The target is a phosphohistidine phosphatase from Arsenicicoccus, possibly a single domain of it.

Target sequence: MTNPQRTLVLMRHAEAGHGAGGDHDRPLTSQGRSDARAAGRWLAEEVGELDLVLVSSARRTRETWREAADAGAAARDVQASDEVYDAGLDELLAAVSHLPDKARAVLVLGHAPGIPMLAHVLASADGPADVREALDHGFPTATICRFGVERDWLDVGAATIDLLQVTIPRG

Starting nanobody, numbered sequentially along the chain: QVQLVESGGGLVQAGGSLRLSCAASGFTSEILVAYWYRQAPGKEREWVAAILFSSNLKEYADSVKGRFTISRDNAKNTVYLQMNSLKPEDTAVYYCYVYQDRSYWGQGTQVTVSA

Predicted complex (target, then binder):
Amino acid sequence: MTNPQRTLVLMRHAEAGHGAGGDHDRPLTSQGRSDARAAGRWLAEEVGELDLVLVSSARRTRETWREAADAGAAARDVQASDEVYDAGLDELLAAVSHLPDKARAVLVLGHAPGIPMLAHVLASADGPADVREALDHGFPTATICRFGVERDWLDVGAATIDLLQVTIPRG
Amino acid sequence: QVQLVESGGGLVQAGGSLRLSCAASGFTSEILVAYWYRQAPGKEREWVAAILFSSNLKEYADSVKGRFTISRDNAKNTVYLQMNSLKPEDTAVYYCYVYQDRSYWGQGTQVTVSA
């Protein structure tokens, strides 16, 4: 599989610390910022320009994207979403199915458990076995999954898209 | 027919324990993911715990971490939520959610924790 019609990228935010405020305001750690920059270099090299980044409104996810972008990740549109912040699996599935038809390369940047569960649910059996097996070993902070999508967003659901890469960037 | 039946809710004093069960029937293939959600009166539904069936990966909301444990029994096709050290703020209707080919929701079971 060399050139998918669409690309979906799922990412869990980088390492976060404790803040003076509530959970929504937790910042990245110094290590988390370094990992997010490594993620940005990976995105630039392996994905290229994204049409849309759908990022949770939490500070740690927004900071993860900012660091990735500063390191070279590029996007035409970046939308912060309260919906992704506390999303369960069903909300994330709906968000993917309702992605704009014109968006060909999309990153969804969010939290556990939603992002890891979504990645596991979406992955078809047709992808490389070693990539699928890597997903079974955990989903630490900054993990990125790249999917090839050969269908309209509306038709994306369980086991319908090909998991092509899993990486855990570390800076 | 696919059905999810929650049980094990009830009234308990603070510091006590309850074990919720979610019995799944009518499924033709394996469950992929199960969640527990809860909703207190006048509040939005909140996620509590999740389990991925393929790897047994488990995740918890921060408000319950260390006190609640999600588990499963594949032979009985049942998901559990062990709730320890209960607090009045845990009072809610608890919902089982399962994903296989689509989302399925249980009807909910009431948990009430008195001071």

All structures and binding outcomes here were computed, and none was measured.

The first design, S54R in the binder's CDR2, was predicted to be tolerated, ranking about level with the start. S54 had only grazed target H120 and D136, and the arginine lay near the like charge of target R132. Elsewhere, binder A50 gained packing on target M117 and binder Y97 a hydrogen bond to target D90. The starting nanobody remained the reference, the best design so far.

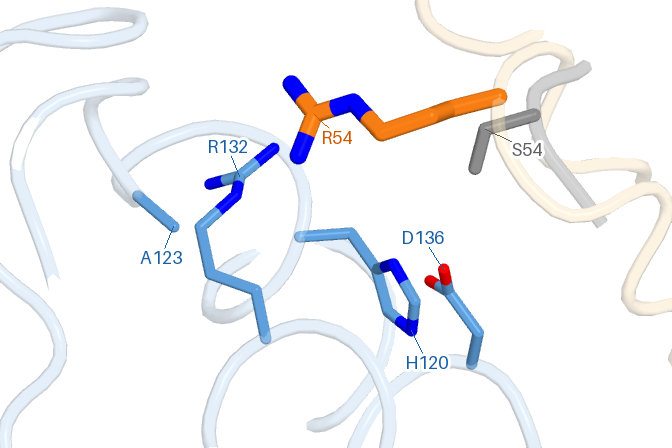
S54R near target H120, R132 and D136, with the old side chain gray, the new one orange and target residues blue. Only one of the repeated predictions is pictured each time, with dashes for its possible hydrogen bonds; the discussion ignores those that don't recur across predictions.

Y99I, in CDR3, ranked worse and was dropped. The tyrosine had covered a hydrophobic patch formed by target L89, L93, V121 and A158, and with isoleucine no reliable pose emerged. A short, branched side chain probably could not span that patch as a ring did.

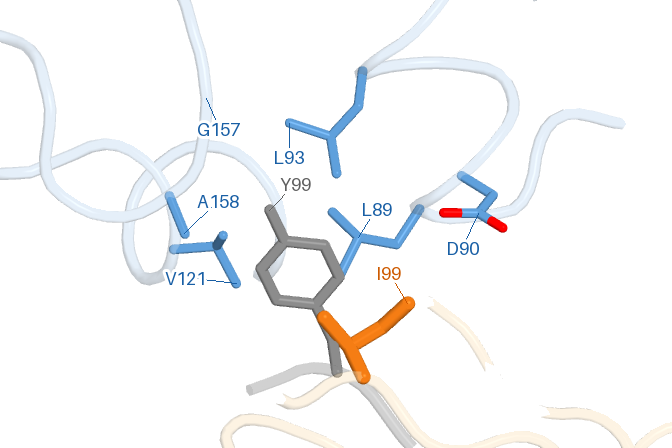
Y99I with target L89, L93, V121 and A158.

With Y35K in CDR1, computed binding went down, and the reference stood. Y35 had packed against target G88, L89 and M117 and hydrogen-bonded to the L89 backbone. The lysine variant could not be placed with confidence, plausibly because it traded a ring for a charge on a largely nonpolar surface.

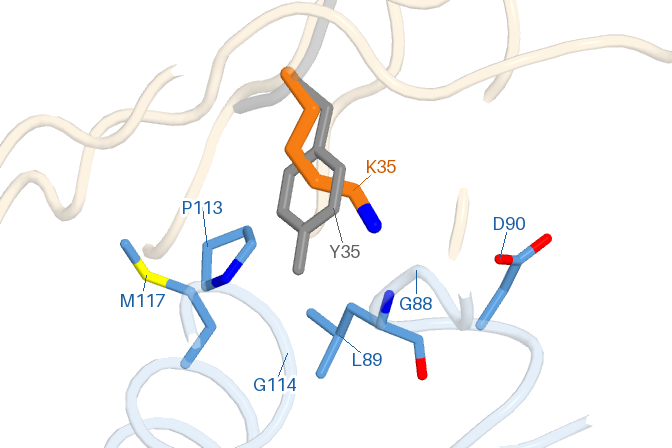
Y35K, laid onto the reference pose, with target G88, L89 and M117.

N56S+Y99W ranked higher and became the reference. Position 56 made no lasting contact with either side chain. W99 kept the packing on target L89, L93 and V121 and added a hydrogen bond to D90, suggesting that an indole suits a greasy patch with an acid at its edge. Binder E59 also gained a salt bridge to target R12, while binder Y97 lost its packing on L89. Tryptophan was the likelier contributor, though it was not tested alone.

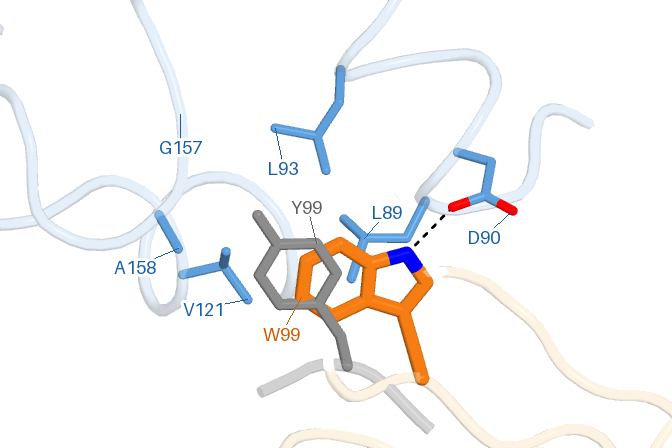
Y99W with target L89, D90, L93 and V121.

Predicted affinity rose sharply with L52P in CDR2, which was carried forward. Proline packed on the same target residues as leucine, M117 and H120, while binder L32 gained packing on target V121 and binder A50 on M117. The compact ring may have stiffened the loop or let its neighbours settle closer to the target helix.

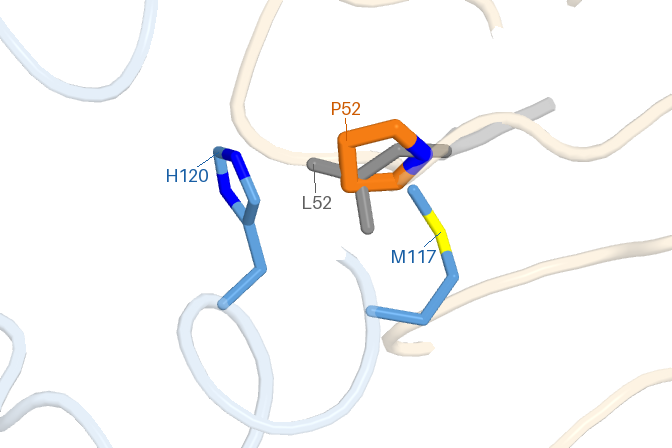
L52P against target M117 and H120.

A50T+W99P was predicted to be severely damaging and was discarded. A50 had rested on target M117, and W99 had covered L89, L93, V121 and A158 while bonding to D90. No dependable pose remained. Losing the indole seemed sufficient cause, but threonine might also have crowded M117.

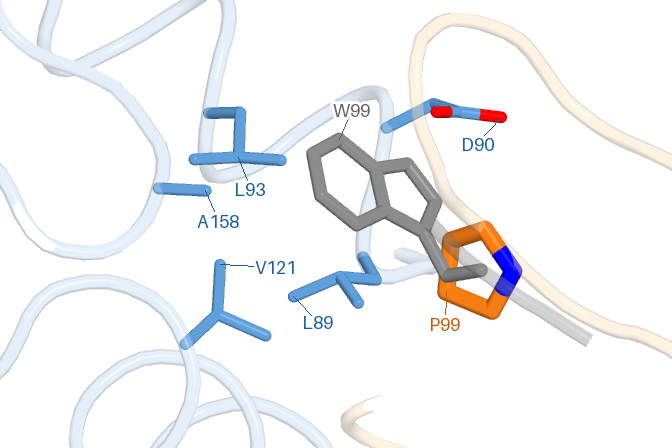
W99P, laid onto the reference pose, with target L89, D90, L93 and V121.

The CDR3 pair Y97F+S103I ranked far lower, leaving the reference unchanged. Y97 had lightly brushed target L89 and D90, and S103 had hydrogen-bonded to D90. The variant had no trustworthy pose. Both edits removed a hydroxyl near that aspartate, which may have left its charge short of polar partners.

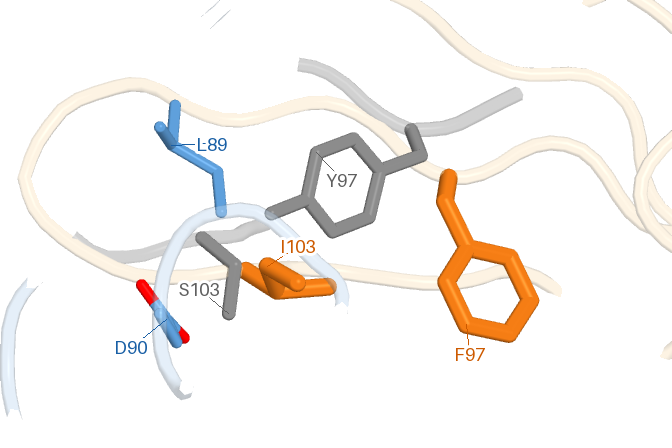
Y97F+S103I beside target L89 and D90.

Computed binding fell steeply for L32I+P52N+L57M, and it was set aside. I32 kept the contact with target V121. N52 packed on and hydrogen-bonded to target H120 but gave up proline's contact with M117, which binder A50 also lost. M57 lay on target P116, M117, H120 and F139, where leucine had met H120 and G138, and binder S56 replaced S55 against target D136. Given the earlier gain from proline, its removal was the leading suspect.

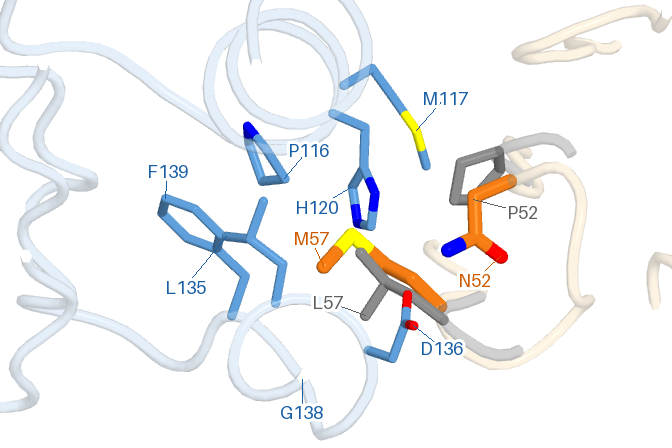
P52N and L57M with target P116, M117, H120 and F139.

L32Y+F53S+L57Y was predicted to be advantageous and took over as the reference. Position 32 moved from target V121 to A158, and position 53 had no stable contact before or after. Y57 kept leucine's contacts with target H120 and G138 and extended across P116, M117, D136 and F139. Binder E59 gained packing on target A112, while binder S55 left D136. The broad ring, bridging a helix and the neighbouring loop, offered the most plausible explanation, although no edit was isolated.

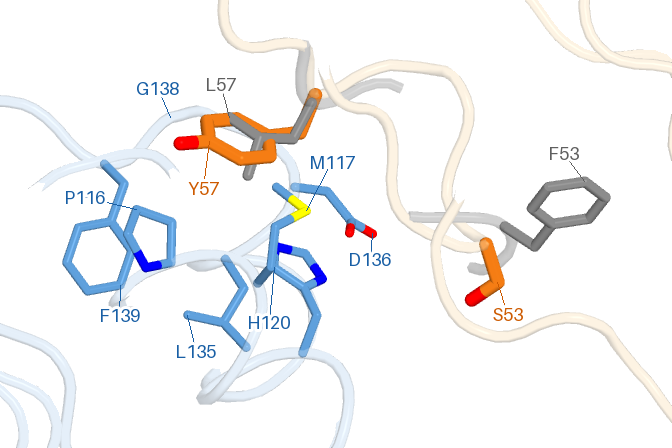
L57Y and F53S with target P116, M117, H120, D136, G138 and F139.

V33W+Y57V+S103H ranked much worse and was not kept. It replaced the valine lying on target L89 and M117, the tyrosine spanning helix and loop, and the serine bonded to D90. Without a credible pose, crowding at 33, lost coverage at 57 and a poorer fit at 103 all remained possible causes.

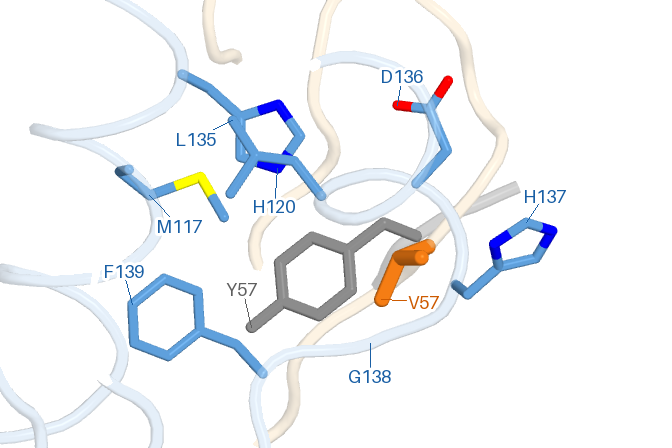
Y57V, laid onto the reference pose, with target M117, H120, D136, G138 and F139.

Predicted affinity hardly moved with E30P+S54R, so the reference held. Position 30 had no persistent contact in either form. S54 had by then been hydrogen-bonding to target D136, whereas arginine only skimmed it, and binder Y57 lost its packing there too. These particular contacts with D136 appeared dispensable.

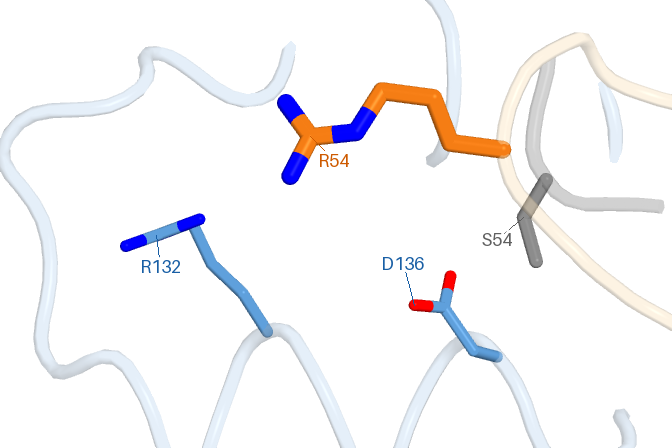
S54R near target R132 and D136.

For V33L+I51V+S56R, computed binding went down heavily, and the edits were dropped. L33 kept valine's contacts with target L89 and M117 and added V121, while position 51 still only grazed M117. R56 exchanged serine's hydrogen bond to the target D136 backbone for packing on D136 and salt bridges with it and E133. These richer contacts did not explain the loss, though leucine may have been too bulky at the centre of the interface.

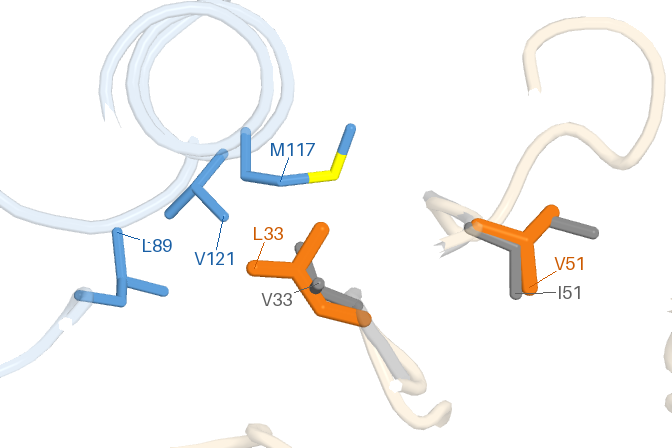
V33L+I51V with target L89, M117 and V121.

S54E+Y57L+W99F ranked far below the reference and was rejected. E54 lost serine's hydrogen bond to target D136, although binder S56 gained one. L57 withdrew from the target helix to H137 and G138, making a backbone hydrogen bond with D136. F99 still covered target L89, L93 and V121 but lost A158 and the bond to D90. Binder V33 also came off target L89, and binder E59 off A112. Shrinking both large aromatics probably weakened two anchors at once.

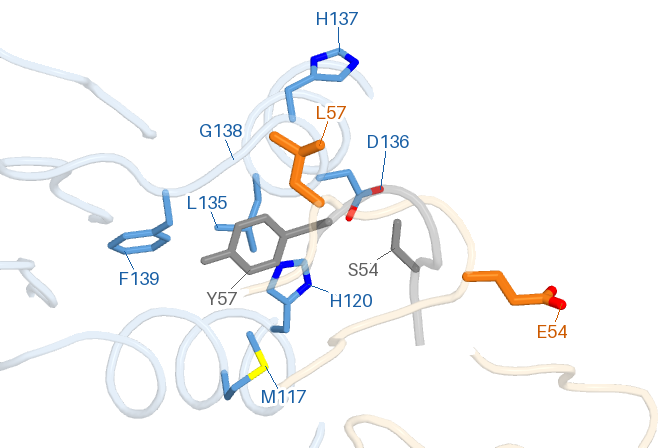
S54E and Y57L with target M117, H120, D136, H137 and G138.

A34T+S54R was predicted to be tolerated, with no gain to displace the reference. Neither residue at 34 engaged the target consistently. R54 lost serine's hydrogen bond to target D136, but binder S55 formed one, suggesting that neighbouring serines could share this role.

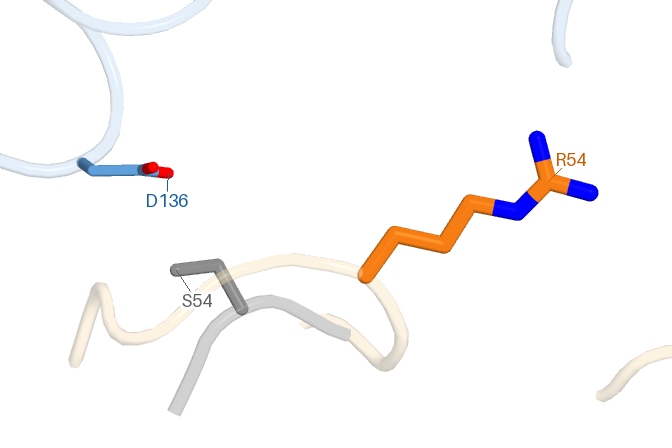
S54R beside target D136.

Predicted affinity fell with Y35S+S56N+Y97F, and the reference was retained. Y35 had packed on target P113 and M117 in the reference, and serine reached neither. N56 lost the hydrogen bond to the target D136 backbone, and F97 lost tyrosine's faint contact with L89 and D90. The missing ring at 35 seemed the greatest cost, consistent with the lysine result.

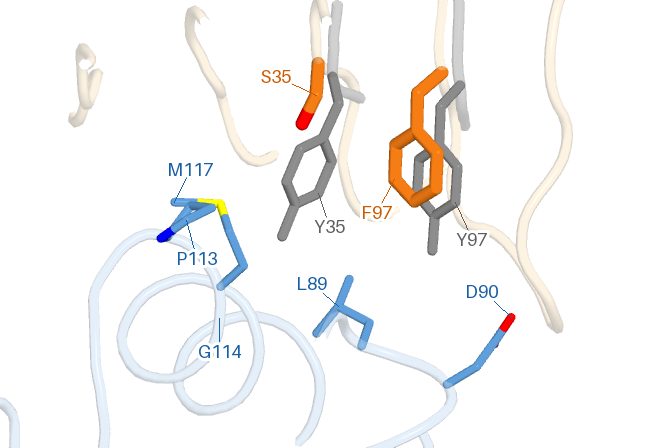
Y35S and Y97F with target L89, D90, P113 and M117.

V33F+W99Y was predicted to be highly damaging and went no further. V33 had sat on target L89 and M117, and W99 on the adjoining hydrophobic patch and D90. The variant yielded no convincing pose. Because tyrosine at 99 had supported a pose in the starting nanobody, suspicion fell mainly on the bulk of F33.

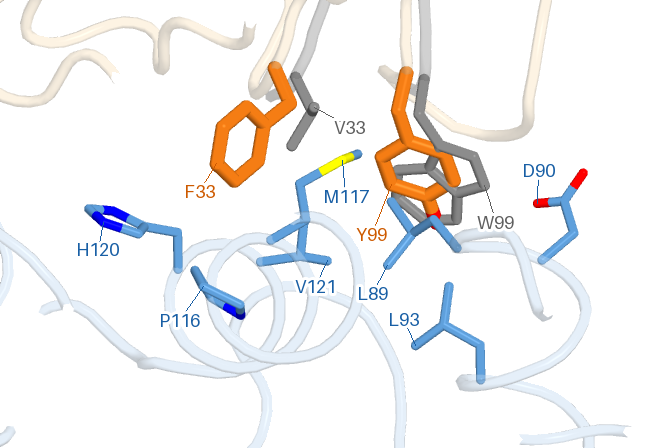
V33F+W99Y with target L89, D90, L93, M117 and V121.

Y35L+Y57F+S103E ranked lower and did not replace the reference. L35 kept target P113 but lost M117. F57 reproduced tyrosine's packing, hinting that the ring mattered more than the hydroxyl. E103 packed on target D90 and hydrogen-bonded to it through the backbone, but brought two negative charges together. Binder W47 gained target A112 as binder E59 lost it, and binder V33 slipped off target L89. Reduced packing at 35 and repulsion at 103 could each have contributed.

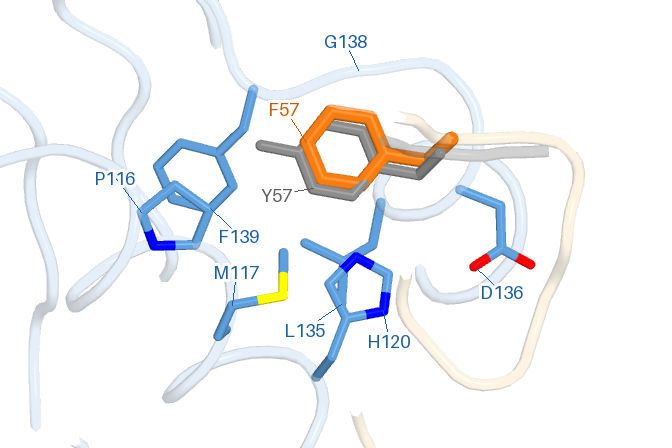
Y57F with target P116, M117, H120, D136, G138 and F139.

The best design overall carried L32Y+L52P+F53S+N56S+L57Y+Y99W. It ranked far higher than the start, and its interface was predicted with confidence.

Final nanobody: QVQLVESGGGLVQAGGSLRLSCAASGFTSEIYVAYWYRQAPGKEREWVAAIPSSSSYKEYADSVKGRFTISRDNAKNTVYLQMNSLKPEDTAVYYCYVWQDRSYWGQGTQVTVSA

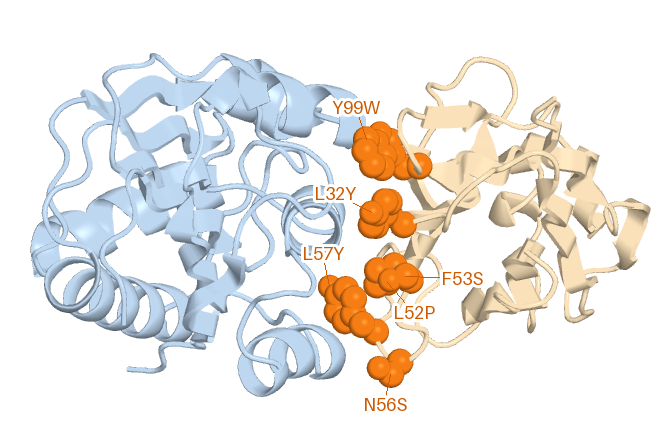
The final complex, with the target pale blue, the binder pale orange and side chains that differ from the start as orange spheres.

The predictions favor a binder that covers the target's hydrophobic surface around L89 and M117 with large rings and compact residues between them. On the binder, they favor tryptophan at 99 for target L89, L93, V121, A158 and D90; tyrosine at 57 for the surface from P116 and H120 to F139; and tyrosine at 35 for P113 and M117. Between these, they favor valine at 33, alanine at 50 and proline at 52, all against M117, with the proline giving the clearest gain from a single edit. Around the edge, the best model paired binder S103 with target D90, E59 with R12, W47 with P113, Y32 with A158, and S54 and S56 with D136, although position 54 also accepted arginine.

The predictions argue against enlarging 33, replacing the proline, shrinking the rings at 35, 57 or 99, and placing a bulky or acidic residue at 103 beside target D90. Much of that evidence came from combined edits, so the individual penalties remain uncertain.